The target was the DUF3892 domain-containing protein from Methanothrix.

Target sequence: MTTDLVIIAVNYNKIKKHIENVKGSGGLIFSRQEVVNLLKSGKKITTVQGAEVSIVNVHGIEYIRTDKNSIEEDNLGELPTF

Starting antibody Fv, numbered sequentially along each chain: VH: EVKLLESGPGLVAPSESLSITCTISGFSLTGNLVSWIRQPPGKGLEWLGVINNFGLKKFNSLFKSRLSITRDNSKSQVFLEMDSLQTDDTAMYYCAKFDTEKFTDYWGQGTSVTVSS VL: EIVMTQSPKFMSTSIGDRVNITCKATQNVHKYLTWYQQKPGQSPQALIFLATKRDTGVPARFTGSGSGTDFTLTINNVKSEDLADYFCLQIWDGPRTFGSGTKLEIK

Here is the predicted structure of the unmutated complex.
Amino acid sequence: MTTDLVIIAVNYNKIKKHIENVKGSGGLIFSRQEVVNLLKSGKKITTVQGAEVSIVNVHGIEYIRTDKNSIEEDNLGELPTF
Amino acid sequence: EVKLLESGPGLVAPSESLSITCTISGFSLTGNLVSWIRQPPGKGLEWLGVINNFGLKKFNSLFKSRLSITRDNSKSQVFLEMDSLQTDDTAMYYCAKFDTEKFTDYWGQGTSVTVSS
Amino acid sequence: EIVMTQSPKFMSTSIGDRVNITCKATQNVHKYLTWYQQKPGQSPQALIFLATKRDTGVPARFTGSGSGTDFTLTINNVKSEDLADYFCLQIWDGPRTFGSGTKLEIK
């Protein structure tokens, strides 16, 4: 079982309640949309804690979450911000 | 067991280009990250750049204008190219593959490159 | 770029001693710090990842501590096979940066 991207940090927009960017294990920065596109292409994404990241669709809007709740915001758990 | 083997020219004349191939073999947990690192004789380690599964790259800014990193996943190879070599580019050159479970790298044995006229 | 300041640069010690090697980062790298051992003529091998976790097969006498900007590798009960260069690597940010290294000599 191979993880394609391990997320180590997030750049979070509190006002919009979404993640703008994530930082991967190589220090590479991915936009929110790049993460969504990778997930849709079947790539496995986890956090450094090992939690699997998935897309949750709420009223036609896609959110990225580790807990699969139908809350209208992104949430990848407890990660440092940058 | 994951193994990495660097293959390079050994000796390069000043102002010429360097091309090194990293061949990755063994049990496939295809890592998403391969880095290039060098170690000049008697000196510390210098991270040169990285490429992931998706072709996304990042370079050390000191070397960015001279470096190219590419990969061929069908051959399990990653390539380093560096232009305009000078004598202070003499070093041991390593590739390293990131292990997402251990959160650390497997390093190749390195290949020695000497820049001499 | 994040600068990693490592000390000491050189250390001479005796079998059985306790050794501390430190790395200080110019910016918060959280726990994203790896310690490497490089024995003479060999490529680097990981000892400690995520600041405190020993890699598989690493003896318990190697321990890592710290987070944020200040990190320590401790070698208890030094053995002759510990003759090596030791260095840290921050993996929080790109470009990744190494500490300058510590050469450990065993008497």
């Amino acid at each position: 079982m191979t993880t394609d991207l391990v997320i180590i940090a997030v750049n979070y927009n509190k006002i919009k309640k979404h993640i703008e960017n994530v930082k991967g294990s190589g220090g590479l920065i991915f936009s929110r949309q790049e993460v969504v596109n990778l997930l849709k292409s079947g790539k496995k994404i986890t956090t450094v804690q090992g939690a699997e990241v998935s897309i949750v669709n709420v009223h036609g809007i896609e959110y990225i979450r580790t807990d699969k709740n139908s809350i209208e915001e992104d949430n990848l758990g407890e990660l440092p911000t940058f | 067991e994951v193994k990495l083997l660097e293959s390079g020219p050994g000796l390069v004349a000043p102002s010429e280009s360097l091309s090194i191939t990293c061949t990755i073999s063994g049990f496939s947990l295809t890592g998403n990250l391969v880095s290039w690192i060098r170690q000049p004789p008697g000196k510390g380690l210098e991270w040169l750049g990285v490429i992931n599964n998706f072709g996304l790259k990042k370079f050390n800014s000191l070397f960015k204008s001279r470096l190219s990193i590419t990969r061929d996943n069908s051959k399990s190879q990653v390539f380093l190219e560096m232009d305009s070599l000078q004598t202070d580019d003499t070093a041991m050159y390593y590739c390293a593959k990131f292990d997402t479970e251990k959160f650390t790298d497997y390093w190749g044995q390195g290949t020695s490159v000497t820049v001499s006229s | 770029e994040i600068v990693m300041t490592q000390s000491p640069k050189f250390m001479s010690t005796s079998i059985g001693d306790r050794v501390n090697i430190t790395c200080k980062a110019t910016q918060n790298v959280h726990k994203y710090l790896t310690w490497y051992q490089q024995k003479p003529g060999q490529s680097p091998q990981a000892l400690i990842f995520l600041a405190t976790k020993r890699d598989t097969g690493v003896p318990a006498r190697f321990t890592g501590s710290g987070s944020g900007t200040d990190f320590t590798l401790t070698i208890n009960n030094v053995k002759s096979e510990d003759l090596a260069d030791y260095f840290c690597l921050q993996i929080w940010d790109g470009p990744r940066t190494f500490g300058s290294g510590t050469k450990l000599e065993i008497k």

Every structure and every effect on binding described here came from a predictive model, not from measurement.

## Step 1: heavy L29Q, light D93E

Heavy L29 had no lasting contact with the target, while light D93 formed a salt bridge with target K23. With glutamine and glutamate in their places, computed binding stayed level, and the starting design remained the reference, the best design so far. Q29 made no steady contact either. E93 kept the charge but only grazed target K23 and G27, suggesting that the salt bridge was dispensable.

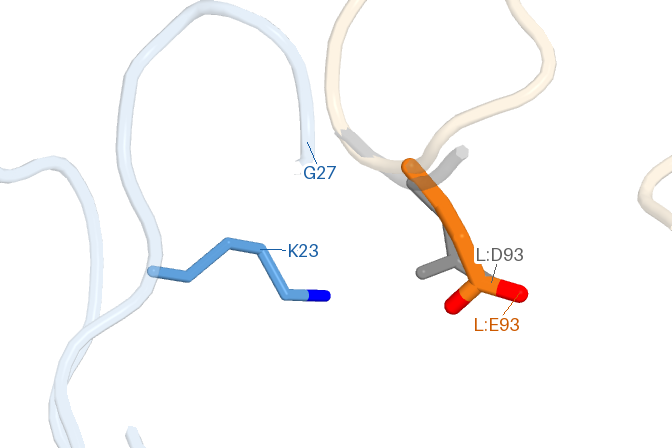
Light D93E beside target K23 and G27, with the old side chain gray, the new one orange and target residues blue. The close-ups each come from a single predicted structure, whose polar contacts are dashed; a bond that most other predictions lack is treated as absent in the text.

## Step 2: heavy N32S/F103Y

Heavy N32 rested against target D4, and heavy F103 against V6, I8, S25 and V48. The pair of changes weakened the modelled interaction and was dropped. The shorter S32 lost its contact, while Y103 kept the same neighbours. Either that loss or the cost of placing a hydroxyl in a largely nonpolar patch could have been responsible.

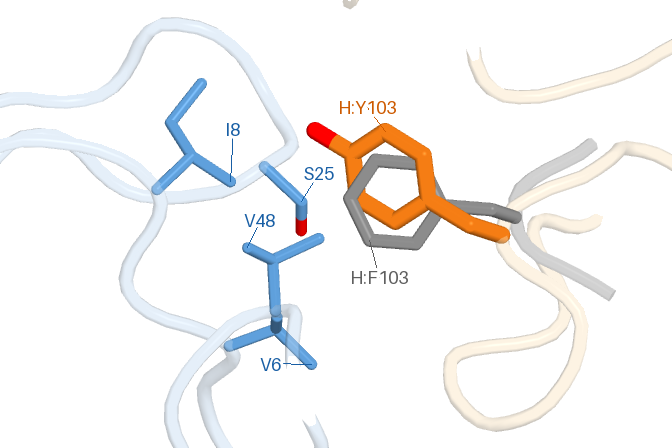
Heavy F103Y with target V6, I8, S25 and V48.

## Step 3: heavy L56Y, light Y32F/L50Y/G94A

Heavy L56 lay on target L28 and F30. Light Y32 touched target I8 and V48 and hydrogen-bonded to the I8 backbone, light L50 met V48, and light G94 brushed G27. Computed binding hardly moved, so the reference stood. Y56 traded target L28 for a hydrogen bond to E34, F32 lost the backbone bond, and Y50 and A94 made only glancing contact. Gains and losses may have cancelled.

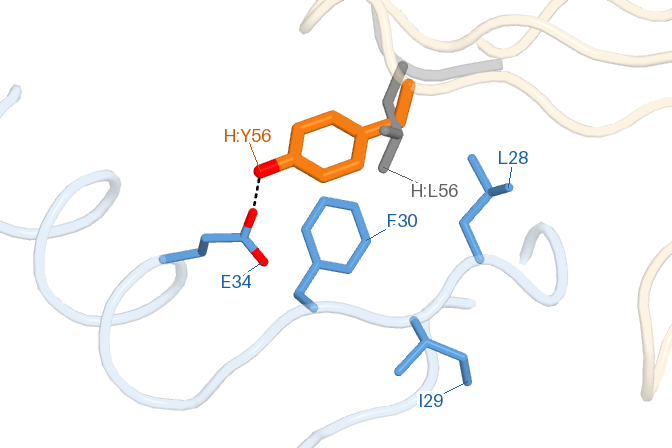
Heavy L56Y with target L28, I29, F30 and E34.

## Step 4: heavy F54W/K58R

Heavy F54 sat among target D4, F30, L38 and K43, and heavy K58 skimmed L28. These changes were predicted to leave binding much as it was and were not kept. W54 held its neighbours except D4, and R58 remained peripheral, so the larger side chains apparently added little.

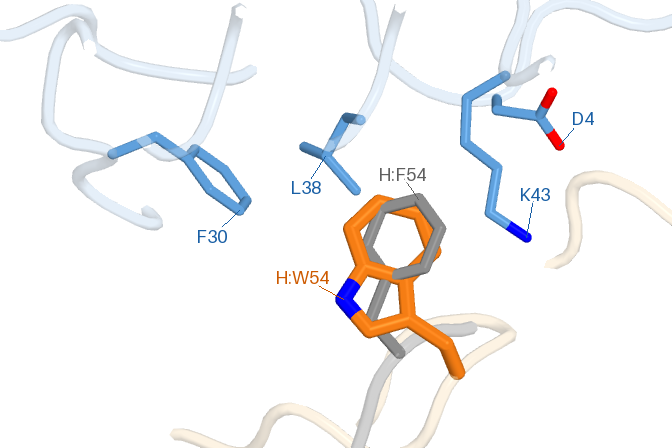
Heavy F54W with target D4, F30, L38 and K43.

## Step 5: heavy T100V, light Y32F

Heavy T100, in CDR-H3, touched target V6, while light Y32 contacted V48 and bonded to the I8 backbone. Computed binding went up, and this design became the reference. Both new residues kept their packing partners, although the hydrogen bond to I8 disappeared, as did one from light R96 to target S25. Valine replaces threonine's hydroxyl with a methyl group, which plausibly suited the nonpolar V6, but neither change was tested alone.

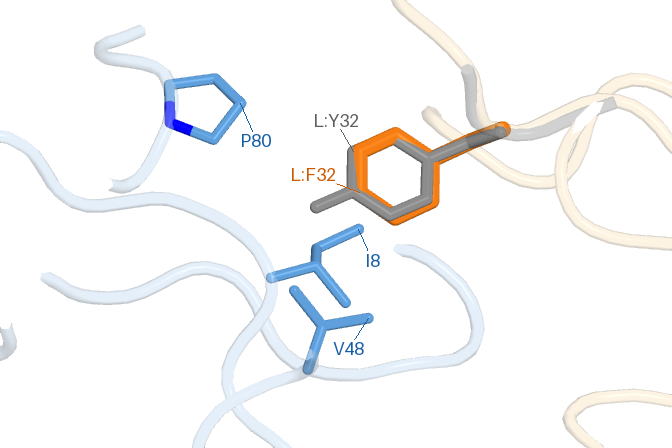
Light Y32F with target I8, V48 and P80.

## Step 6: heavy L56K, light F32Y

Heavy L56, in CDR-H2, covered target L28 and F30, and light F32 covered I8 and V48. With lysine introduced and tyrosine restored, the modelled interaction got stronger, and both were carried forward. K56 lay along target F30, hydrogen-bonded to the I29 backbone and formed a salt bridge with E34. Lysine's hydrocarbon stem and charged tip probably matched this mixed surface. Y32 touched I8 without regaining its hydrogen bond. Elsewhere, heavy L33 and V50 reached target L28, and heavy F98 reached G26.

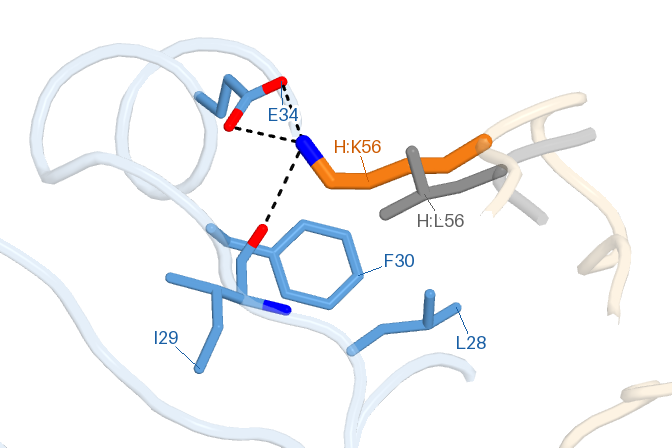
Heavy L56K with target L28, I29, F30 and E34.

## Step 7: heavy N53Y/K56V

Heavy N53 hydrogen-bonded to target D4, and heavy K56 engaged I29, F30 and E34. Replacing them was predicted to impair binding, and the reference was retained. Y53 bonded to the D4 backbone and reached F30 and L38, but V56 made no steady contact, and heavy F54 lost D4. The short, uncharged valine probably gave up more than the tyrosine supplied.

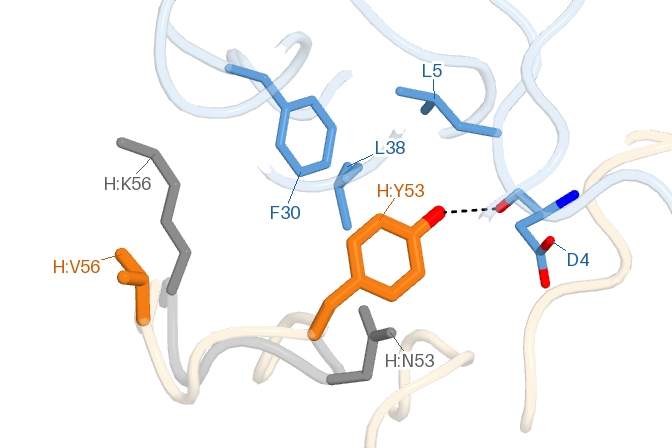
Heavy N53Y/K56V with target D4, L5, F30 and L38, the old binder overlaid on the new pose.

## Step 8: heavy L29H/K58A

Heavy L29 had no stable target partner, and heavy K58 only grazed target L28. No clear shift in computed binding followed, and neither change was adopted. H29 reached target T2, heavy T30 gained a hydrogen bond to D4, and A58 stayed marginal. Extra contacts at the target's N-terminus seemed to be worth little.

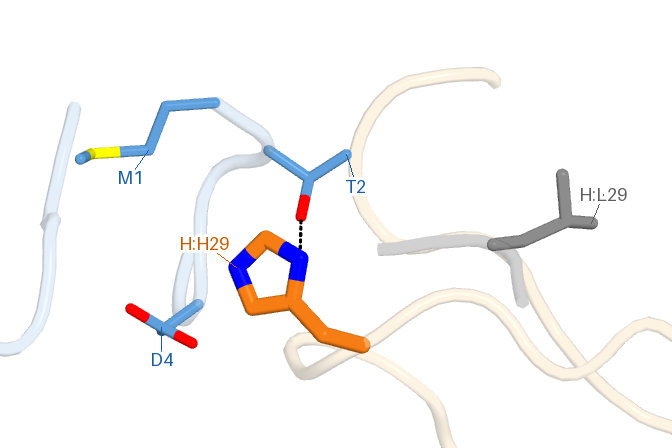
Heavy L29H with target M1, T2 and D4, the old binder overlaid on the new pose.

## Step 9: heavy G31N, light H30I

Heavy G31 brushed target T3 and D4, while light H30 leaned on P80. The modelled interaction was about as strong as before, leaving the reference in place. N31 stayed at the fringe and I30 still met P80, which apparently did not require a ring as its partner. Heavy V100 lost touch with target V6.

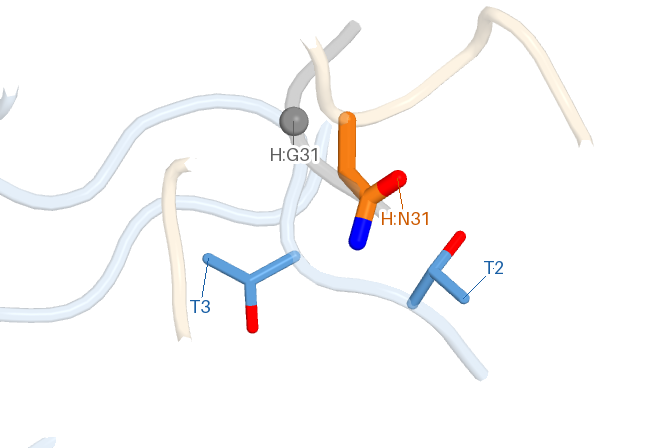
Heavy G31N with target T2 and T3.

## Step 10: heavy N53Y/K56V, light H30Y/Y32F

Heavy N53 bonded to target D4, heavy K56 held I29, F30 and E34, and light H30 and Y32 touched P80 and I8, respectively. Computed binding went down sharply, and the design was discarded. V56 again lost the lysine's contacts, while Y53 met D4 and F30. Heavy N52 also left target L28, and light R96 lost a hydrogen bond to G26. The new light-chain rings kept their partners, so their own contacts did not explain why the fall exceeded that in step 7.

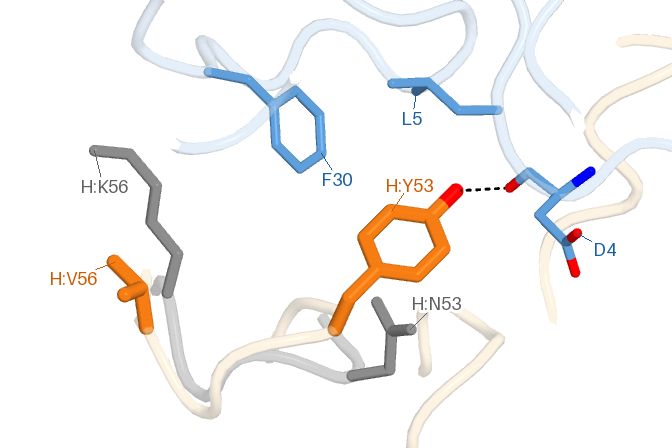
Heavy N53Y/K56V with target D4, L5 and F30, the old binder overlaid on the new pose.

## Step 11: heavy T30I/G31N/F54Q, light Y32T

Heavy T30 and G31 bordered the target's N-terminus, heavy F54 spanned target D4, F30, L38 and K43, and light Y32 rested on I8. The modelled interaction became much weaker, and nothing was kept. Q54 retained only L38, the other new residues scarcely reached the target, and light R96 lost its hold on G26. Removing aromatic rings from both chains at once may have loosened the interface, though no single change could be blamed.

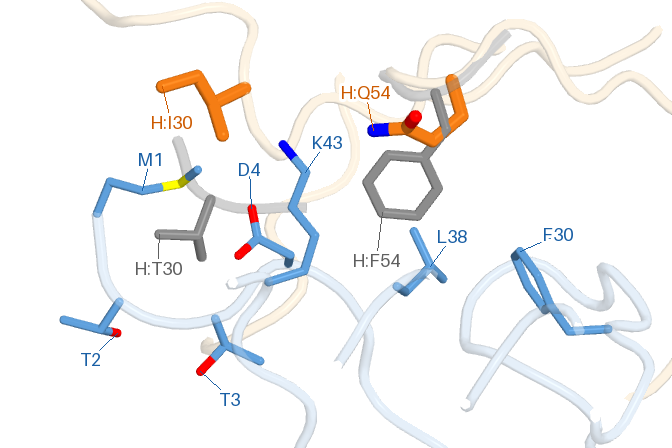
Heavy T30I/F54Q with target M1, T2, T3, D4, F30, L38 and K43.

## Step 12: heavy F54P, light R96W

Heavy F54 occupied the patch around target F30 and L38, and light R96 hydrogen-bonded to the backbone of target G26. Predicted binding was essentially unchanged, as was the reference. P54 touched only L38, while W96 preserved the bond to G26. Either the ring at heavy 54 mattered less than its contacts suggested, or the tryptophan compensated.

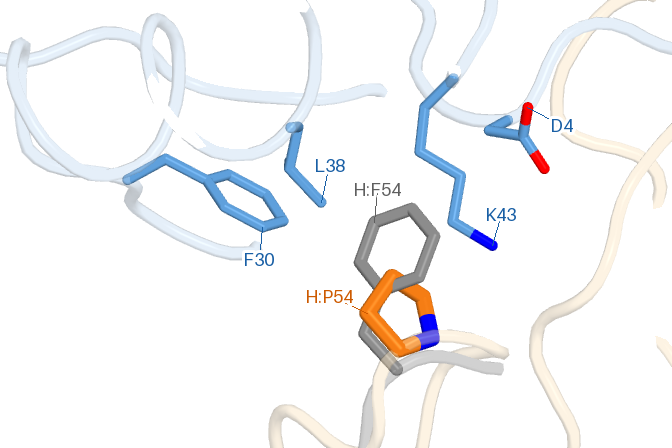
Heavy F54P with target D4, F30, L38 and K43.

## Step 13: heavy L33F/F54W/K56Y/F98L

Heavy L33 and F98 together covered target S25, G26 and L28, while heavy F54 and K56 both touched F30, the lysine also pairing with E34. Computed binding went down, and the set was rejected. F33, W54 and L98 all still met the target, and Y56 kept the bond to the I29 backbone but not the salt bridge. Losing that charge pair was a plausible cause, as was the loss of hydrogen bonds from heavy V100 and E101 to target S25 and T3.

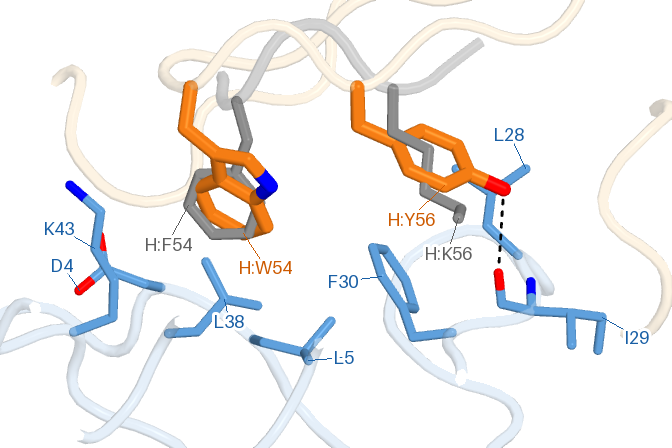
Heavy F54W/K56Y with target D4, L5, L28, I29, F30, L38 and K43.

## Step 14: heavy N52D/G55D/K58A, light R96Q

Heavy N52 lay against target L28, heavy K58 grazed it, heavy G55 had no steady contact, and light R96 bonded to the G26 backbone. The combination was predicted to improve binding and became the reference. Contacts changed too little to explain this: D52 stayed on L28, D55 found no partner, Q96 kept the backbone bond, and heavy K56 added contact with L28. Each change made the binder more negative, so longer-range electrostatics may have helped at a site containing target K23 and K43.

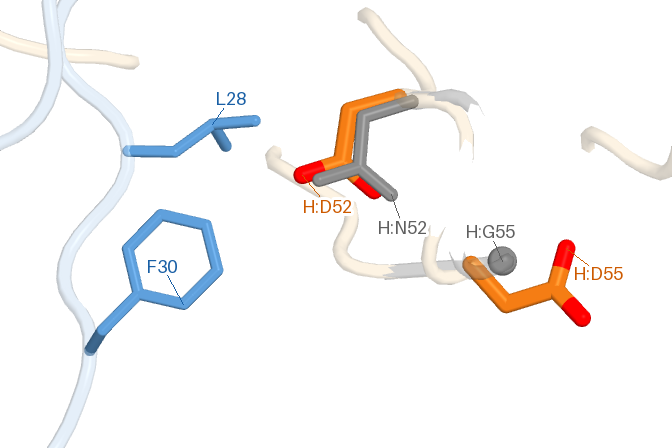
Heavy N52D/G55D with target L28 and F30.

## Step 15: heavy D52S, light W92Q

Heavy D52 touched target L28. Light W92 spread over target I8, A9, K23 and P80, its backbone bonding to K23. The modelled interaction held roughly steady, and the changes were not taken up. S52 lost its contact and Q92 only skimmed I8, K23 and G27. The contacts did not explain why these losses were tolerated.

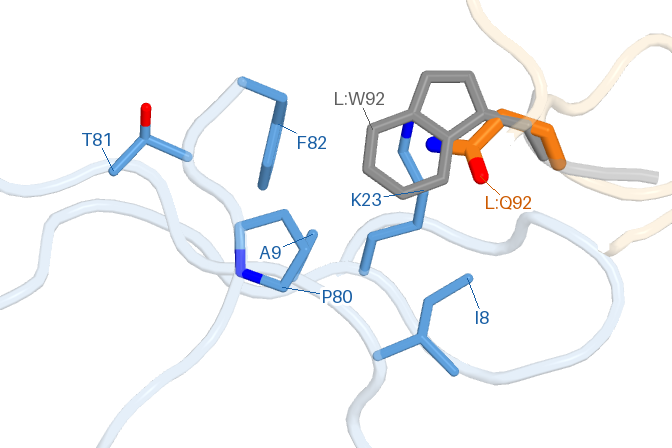
Light W92Q with target I8, A9, K23, P80, T81 and F82.

## Step 16: heavy F54V/F103K

Heavy F54 contacted target D4, F30, L38 and K43, and heavy F103 contacted I8, S25 and V48. Computed binding fell, so the reference stayed. V54 kept all but D4, whereas K103 had no stable contact and heavy F98 came away from target S25 and G26. Since even proline had been tolerated at heavy 54, albeit alongside another change, the likelier cause was a charge replacing the ring on a nonpolar patch.

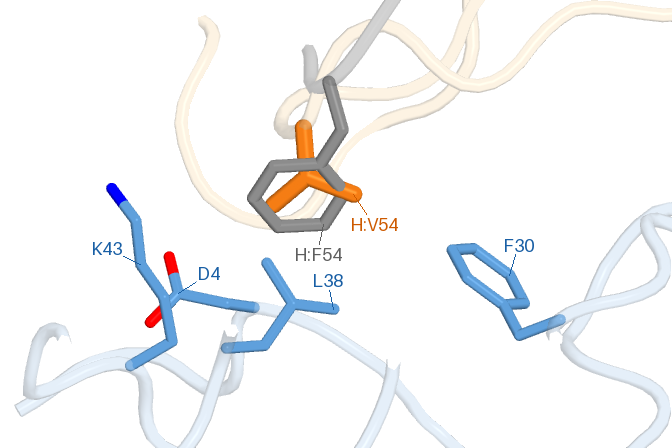
Heavy F54V with target D4, F30, L38 and K43.

## The resulting design

The best design came from step 14, and its predicted binding was far stronger than at the start. It carried heavy N52D/G55D/L56K/K58A/T100V and light R96Q.

Final sequences: VH: EVKLLESGPGLVAPSESLSITCTISGFSLTGNLVSWIRQPPGKGLEWLGVIDNFDKKAFNSLFKSRLSITRDNSKSQVFLEMDSLQTDDTAMYYCAKFDVEKFTDYWGQGTSVTVSS VL: EIVMTQSPKFMSTSIGDRVNITCKATQNVHKYLTWYQQKPGQSPQALIFLATKRDTGVPARFTGSGSGTDFTLTINNVKSEDLADYFCLQIWDGPQTFGSGTKLEIK

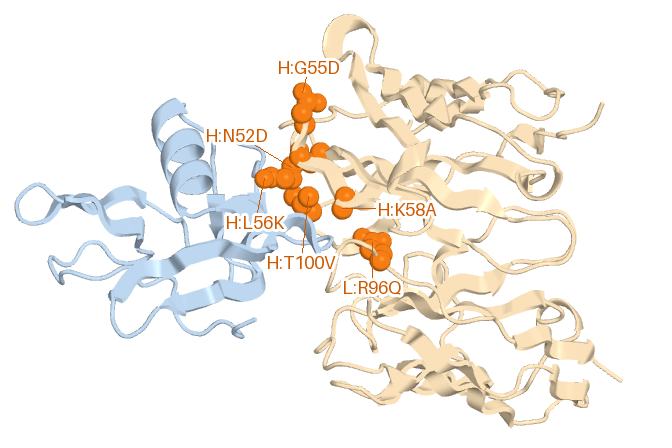
The final complex, with the target pale blue, the binder pale orange and side chains that differ from the start as orange spheres.

## What the predictions favored

Because changes always came in groups, preferences at single positions remained inferences. The best supported were lysine at heavy 56, lying across target L28 and F30 and pairing with E34, and phenylalanine at heavy 103, against target I8 and V48. The predictions also favored designs with valine at heavy 100 beside target V6, and with a more negative CDR-H2 combined with a neutral hydrogen-bond donor at light 96, facing the G26 backbone. Heavy L33 and F98 provided nonpolar cover around target G26, and either tyrosine or phenylalanine at light 32 served against target I8.

Heavy F54 and light W92 made broad contacts, yet each was replaced in one combination without clear cost. Added contacts at the target's N-terminus brought no evident gain. The predictions disfavored designs that gave up heavy K56, put a hydroxyl or positive charge at heavy 103, or exchanged the rings at heavy 54 and light 32 together for smaller polar side chains.